Biochemist: The site on this DUF4304 domain-containing protein mixes aromatic and aliphatic side chains with charged residues and exposed backbone. How does a nanobody cover the greasy parts while satisfying the polar groups around them?

The target sequence is: MKAKFDELIAQVKPLFKDNGFTKNGLNFYKNTPKFIYVVNLQKSSGNTAFETRFYVNCGIYGAFIDTATGKETVSKPKEYECHFRDRISSIIDSKAAYYEINENTDTAVPCKNLSSDLKAAFRFFDEIKTER

The starting nanobody is: QVQLQESGGGLVQAGGSLRLSCAASAAIDDFTSVGWYRQAPGKERAAAAAAIFLNFSYAADSVKGRFTISRDNAKNTVYLQMNSLKPEDTAVYYCAAQGGDPRFSKYWGQGTQVTVSS

In silico complex, binder last:
């Protein structure tokens, strides 16, 4: 099961790289002058040896917001440290609230679905980035 | 604990307009984001319709140009002006807000029903 999940991650990693994200564990970061965009792959705590369920969380972090409220800034914010955060399914109205794989899964299938959803999330981030 | 109260929902004919209000128990500037989410019939989760994140406002592609989000800081209230309504806009509309606290749960209202008849 861990091998299938790691295989899926390896398959989607080039999409993140091509869109300016860098990986740190299950967190992907895209830095811009004003914001850090975060995508987090969160494994369910109830996973079994036969099935891995995971969620995709999106976040937007603005260091200037922490500065304005007297808080220390973070260079690699956790998704839960972001000033905007939600599940990807709430942002892009995806069909599914989560993703599942098992030891028989052809990872190319969930990779295609996840990649489509990620591209939609990246367009959402780009809309925020172009606001003045 | 922050309270959010939606109002302004109802039944409206296609092509009509509604204005939703979200009254907050705290100043709007205390939140990093305030927005409107909608859950259409048969959907498992509410999806963003329009939101203010700091000084940026945005709207989902399906409502862009028709829905406008705004605020009245003196009244601690956020509005969603919905014009040119379509039957596809039928949903329960929720106000949701996120503060700067890293413990980070969104505050949610109880929802208001919007029904657009053809």
């Amino acid at each position: 099961m861990k091998a299938k999940f790691d295989e899926l991650i390896a398959q989607v990693k080039p999409l993140f790289k091509d869109n300016g994200f860098t990986k740190n564990g299950l967190n992907f970061y895209k830095n811009t002058p004003k914001f850090i965009y975060v995508v987090n792959l969160q494994k369910s705590s109830g996973n079994t040896a036969f099935e891995t369920r995971f969620y995709v969380n999106c976040g937007i972090y603005g260091a200037f917001i922490d500065t304005a409220t007297g808080k220390e800034t973070v260079s690699k914010p956790k998704e839960y440290e972001c000033h905007f955060r939600d599940r990807i399914s709430s942002i892009i109205d995806s069909k599914a609230a989560y993703y599942e794989i098992n030891e028989n899964t052809d990872t190319a299938v969930p990779c295609k679905n996840l990649s489509s959803d990620l591209k939609a999330a990246f367009r959402f981030f780009d809309e925020i980035k172009t606001e003045r | 604990q922050v309270q959010l109260q939606e109002s302004g929902g109802g039944l409206v004919q296609a092509g009509g307009s509604l204005r939703l209000s979200c009254a907050a128990s705290a100043a709007i500037d205390d939140f990093t984001s305030v927005g409107w989410y909608r859950q259409a019939p048969g959907k498992e989760r509410a999806a963003a319709a329009a939101a203010i994140f700091l000084n940026f406002s945005y709207a989902a592609d399906s409502v862009k140009g028709r829905f406008t989000i705004s605020r009245d800081n003196a009244k601690n209230t956020v509005y969603l002006q919905m014009n040119s309504l379509k039957p596809e806009d039928t949903a329960v509309y929720y106000c949701a807000a996120q503060g700067g606290d890293p413990r980070f749960s969104k505050y949610w209202g109880q929802g208001t029903q919007v029904t657009v008849s053809s």

Structural biologist: All the complexes here are models, and every binding outcome is predicted from them, not measured. Numbering runs sequentially along each chain, without an antibody scheme. Initially, binder F53 in CDR2 lies against target F35, I60, H83 and F84. Binder T32 and Q98 hydrogen-bond to the target backbone at H83 and R85, and framework Y37 to target D86. Each mutant is compared with the parent, the best design so far.

Biochemist: What does F104P do in CDR3?

Structural biologist: Predicted stability is about the same, so the parent stays. The phenylalanine only grazes target R85, whereas proline rests against it. Elsewhere, binder L54 gains contact with target F35, and binder K106 loses contact with target D86.

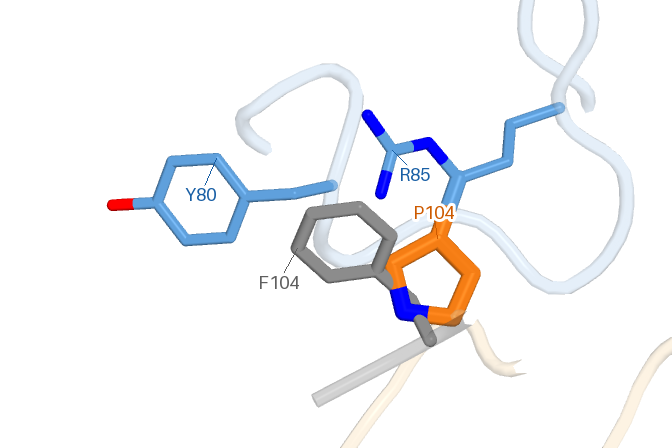
F104P beside target Y80 and R85, with the old side chain gray, the new one orange and target residues blue. Here and below, any dashes link polar atoms that lie close in one sampled model; the text goes by what most predictions agree on, which may be fewer bonds.

Biochemist: And S33D in CDR1?

Structural biologist: It is predicted to destabilize the complex and is dropped. The serine lightly touches target H83 and F84, and the mutant cannot be placed reliably. Burying a carboxylate beside those rings may be costly, but that is only an inference.

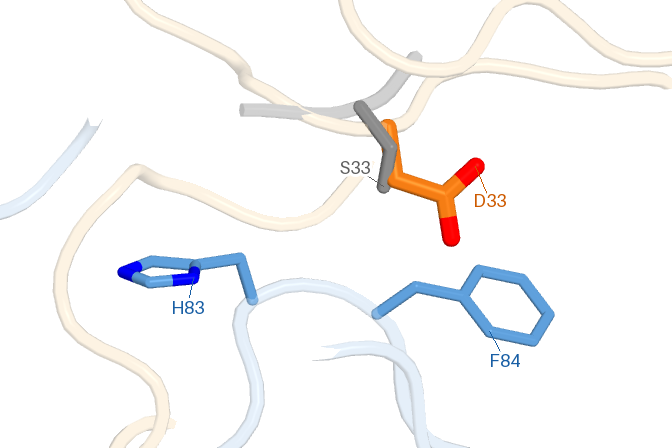
S33D with target H83 and F84.

Biochemist: What about N55Q in CDR2?

Structural biologist: This replacement is predicted to stabilize the complex, and the mutant becomes the parent. Asparagine has no lasting target contact, while the longer glutamine just reaches target K34. Binder I52 now meets target F84 and I128, and binder F53 takes over from L54 against target I65. The benefit may come from this neighboring hydrophobic packing.

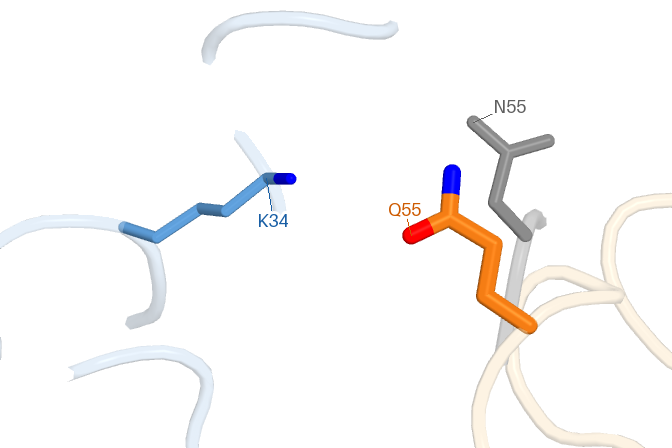
N55Q with target K34.

Biochemist: How does S57M fare in the same loop?

Structural biologist: It leaves predicted stability essentially unchanged and is not adopted. Neither serine nor methionine engages the target consistently, so the extra hydrophobic surface finds no partner.

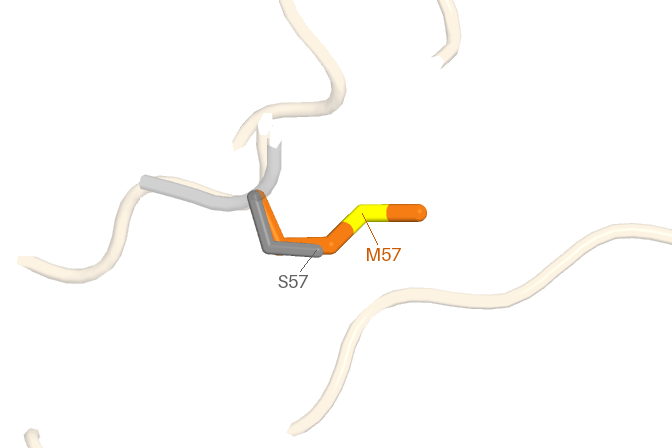
S57M, with no target residue near enough to draw.

Biochemist: What happens with F56Y+S57M+Y58F?

Structural biologist: Together they are predicted to stabilize the complex, and all are carried forward. Binder Y56 keeps the ring contacts with target F35 and I128, gives up target T130, and adds packing and a hydrogen bond with target K34. Binder F58 still lies against target F124 but loses the tyrosine's hydrogen bond to the backbone of target I91. Binder M57 remains unengaged. This mutant alone cannot assign the credit.

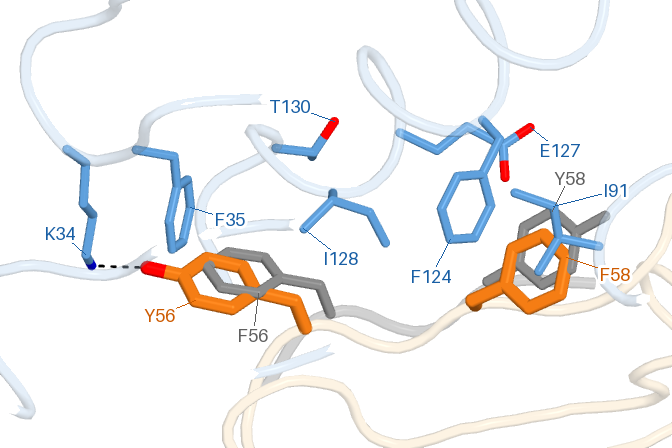
F56Y and Y58F among target residues including K34, F35, I91, F124 and I128.

Biochemist: And shortening a CDR2 side chain with L54A?

Structural biologist: That is predicted to destabilize the complex, so the parent keeps leucine. Leucine has no persistent target contact, and alanine only brushes target E131, which explains little. The cost may be indirect: binder Q98 loses its hydrogen bond to the target H83 backbone and binder K106 its salt bridge with target D86, although binder S33 gains contact with target F84.

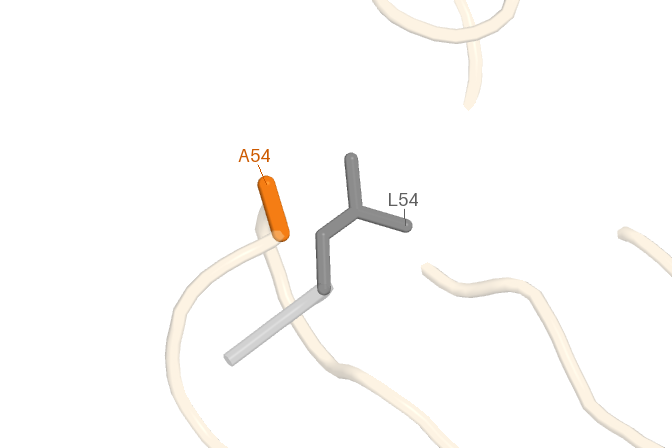
L54A, with no target residue within drawing distance.

Biochemist: What does a larger ring do, in F53W?

Structural biologist: It is predicted neither to stabilize nor to destabilize the complex appreciably, and the parent stands. Phenylalanine touches target F35, I60, I65 and H83, whereas tryptophan lies against target I65 and T69. Binder S33 gains contacts with target H83 and F84, and binder I52 with target F35. These may offset lost packing on target I128 and the lost salt bridge to target D86.

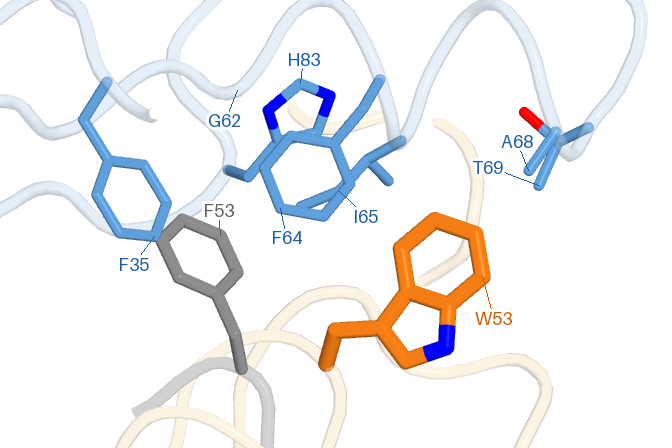
F53W among target residues including F35, I65, T69 and H83.

Biochemist: What if Y56F takes the hydroxyl off again?

Structural biologist: Predicted stability hardly moves, and tyrosine stays. The contacts with target K34 disappear while the ring remains against target F35 and I128, so that hydrogen bond seems dispensable. Since S57M alone is also neutral, Y58F becomes the likeliest source of their joint gain, perhaps because a plain ring suits the surface around target F124.

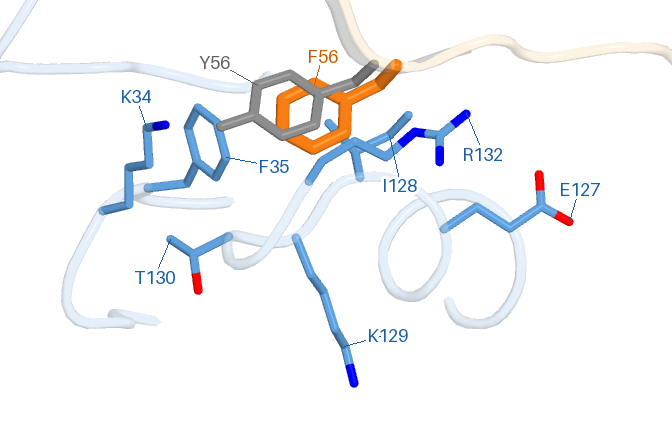
Y56F with target residues including K34, F35 and I128.

Biochemist: How about F53G+Y56P+R103G?

Structural biologist: The combination is predicted to destabilize the complex severely and is discarded. The rings that cover target F35 and its neighbors are gone, leaving binder G53 skimming target I65 and binder P56 skimming target E131. Binder position 103 loses its faint contact with target Y80 and R85. The nanobody shifts, and CDR3 loses hydrogen bonds to target H83 and R85. Lost packing and altered backbone flexibility are both plausible causes.

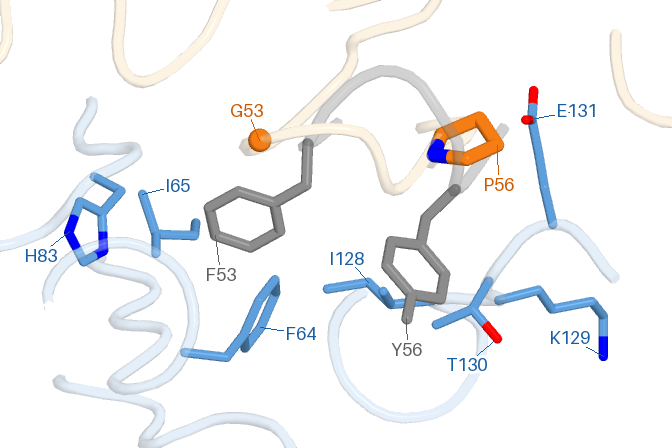
Y56P and F53G with target residues including I65, H83, I128 and E131.

Biochemist: What does P102R do in CDR3?

Structural biologist: The predicted effect is neutral, so the parent is retained. Proline sits against target E81 and C82 and makes a backbone hydrogen bond with target R85, and arginine keeps none of this. In apparent compensation, binder R103 forms a salt bridge with target D66, and binder F104 settles against target Y80 and E81.

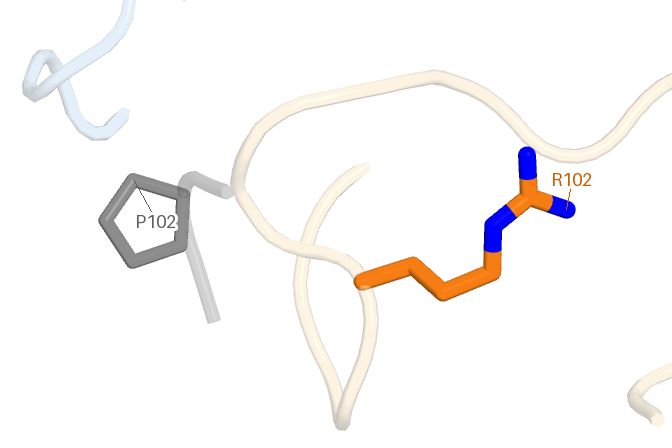
P102R, with the old binder overlaid on the new pose and no target residue close enough to draw.

Biochemist: And D30S+A51I+L54A, spanning CDR1 and CDR2?

Structural biologist: This set is predicted to stabilize the complex and gives the new parent. None of these positions holds a target contact before or after, but binder S33 and F53 both gain packing against target F84. The loops may seat differently. Because L54A alone is unfavorable, its companions seem to outweigh or change its effect.

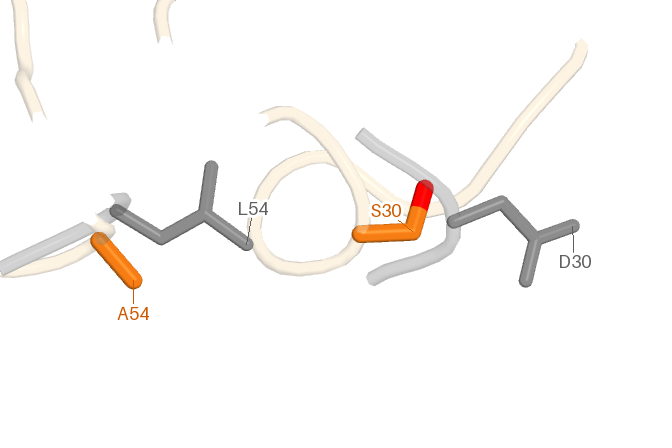
D30S and L54A, with no target residue near enough to show.

Biochemist: What comes of S33I+F53Y+Y56H?

Structural biologist: It is predicted to destabilize the complex greatly, and the parent stays. In the parent, binder S33 touches target F84, binder F53 nestles among target F35, I60, I65, H83, F84 and I128, and binder Y56 meets target K34, F35 and I128. The mutant has no trustworthy docked arrangement. Crowding at binder position 33 or added polarity in the hydrophobic patch could be responsible, but the replacements cannot be separated.

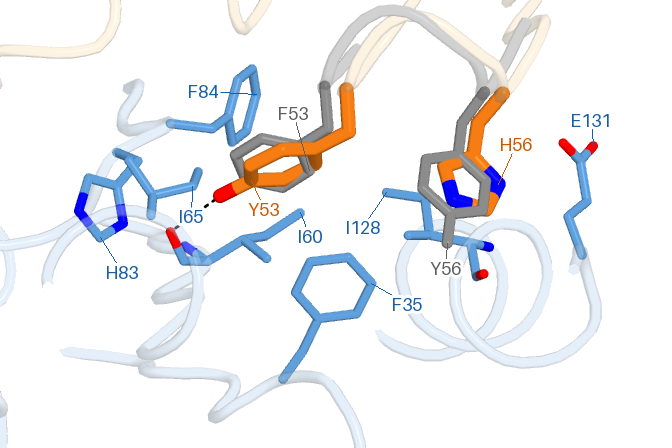
F53Y and Y56H with target residues including F35, I60, F84 and I128.

Biochemist: And T32W+I52L+K106N, one replacement in each CDR?

Structural biologist: A large destabilization is predicted, so none is kept. Tryptophan still touches target H83 but loses threonine's hydrogen bond to its backbone. Leucine retains target F84 and I128 but misses target F124. Asparagine gives up lysine's salt bridge with target D86 and its hydrogen bond to the target R85 backbone. Binder Q98 also loses its bond to target H83. Together these losses probably loosen the hold on the target strand.

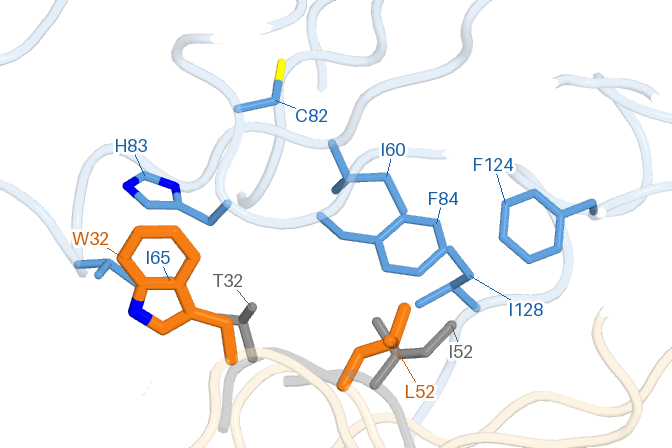
I52L and T32W with target residues including H83, F84, F124 and I128.

Biochemist: What about Y56L+Q98M+P102Y?

Structural biologist: This mutant is also predicted to destabilize the complex strongly and is set aside. Leucine touches target I128 and E131 but leaves target K34 and F35. Methionine lies against target F84 and R85, yet lacks the amide that bonds to the target backbone at H83 and R85. Binder Y102 loses proline's contacts. Gains elsewhere, including a salt bridge from binder R103 to target D66, apparently fall short, and no single replacement can be blamed.

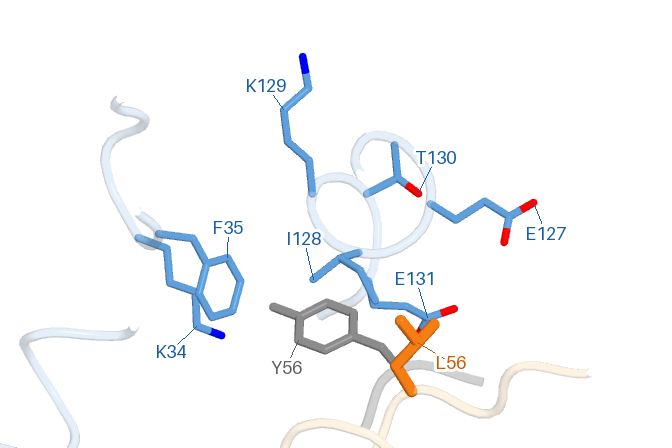
Y56L with target residues including K34, F35, I128 and E131.

Biochemist: How does Y56N+P102G fare?

Structural biologist: The pair is predicted to stabilize the complex and becomes the parent. Asparagine leaves target K34 and F35, stays against target I128, and hydrogen-bonds to the backbone of target K129 and T130. Its short amide seems well matched to that loop. Glycine gives up proline's contacts with target E81, C82 and R85, and binder Q98 loses its bond to target H83. The new hydrogen bonds, a freer CDR3 or both could explain the gain.

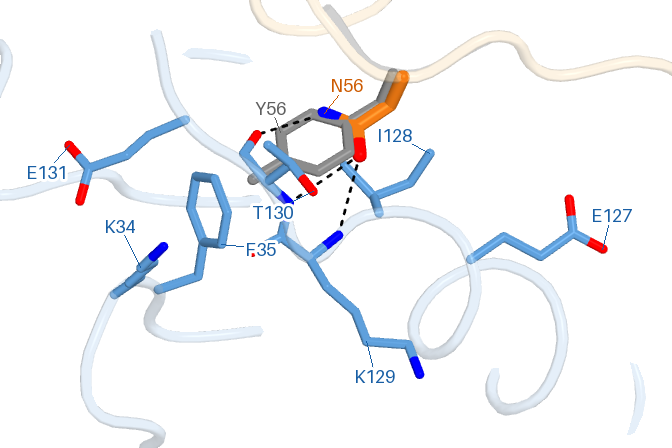
Y56N with target residues including I128, K129 and T130.

Biochemist: Which design is best overall?

Structural biologist: That last parent, carrying D30S+A51I+L54A+N55Q+F56N+S57M+Y58F+P102G relative to the start. Its complex is modeled confidently and is predicted to be far more stable than the original.

Its sequence is: QVQLQESGGGLVQAGGSLRLSCAASAAIDSFTSVGWYRQAPGKERAAAAAIIFAQNMFAADSVKGRFTISRDNAKNTVYLQMNSLKPEDTAVYYCAAQGGDGRFSKYWGQGTQVTVSS

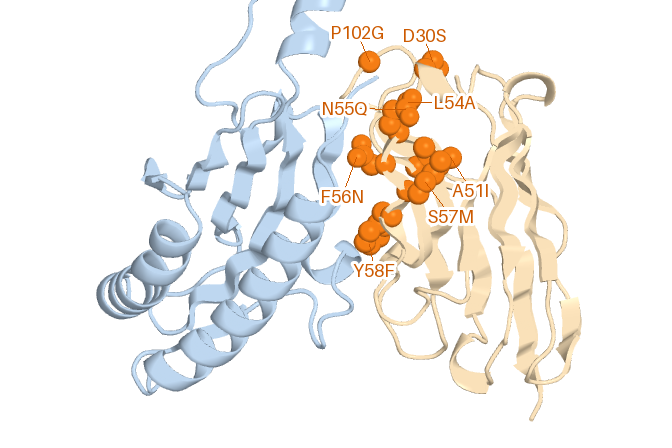
The whole final complex, with the target pale blue, the binder pale orange and side chains that differ from the start as orange spheres.

Biochemist: So what does this target want from a binder?

Structural biologist: The predictions favor a hydrophobic CDR2 center: binder F53 among target F35, I60, I65 and F84, binder I52 against target F84, F124 and I128, and binder F58 on target F124. Tryptophan is tolerated at binder position 53, while position 56 accepts an aromatic ring or, alongside G102, an asparagine that reaches the target backbone.

Around that center, they favor polar partners for the target strand: binder T32 and Q98 for the backbone of target H83 and R85, and binder Y37 and K106 for target D86. Binder positions 57, 102 and 104 appear more forgiving. The predictions argue against aspartate at binder position 33, and against combinations that remove the CDR2 rings, pair more polar rings with bulk at position 33, or strip the hydrogen bonds and salt bridge along the strand.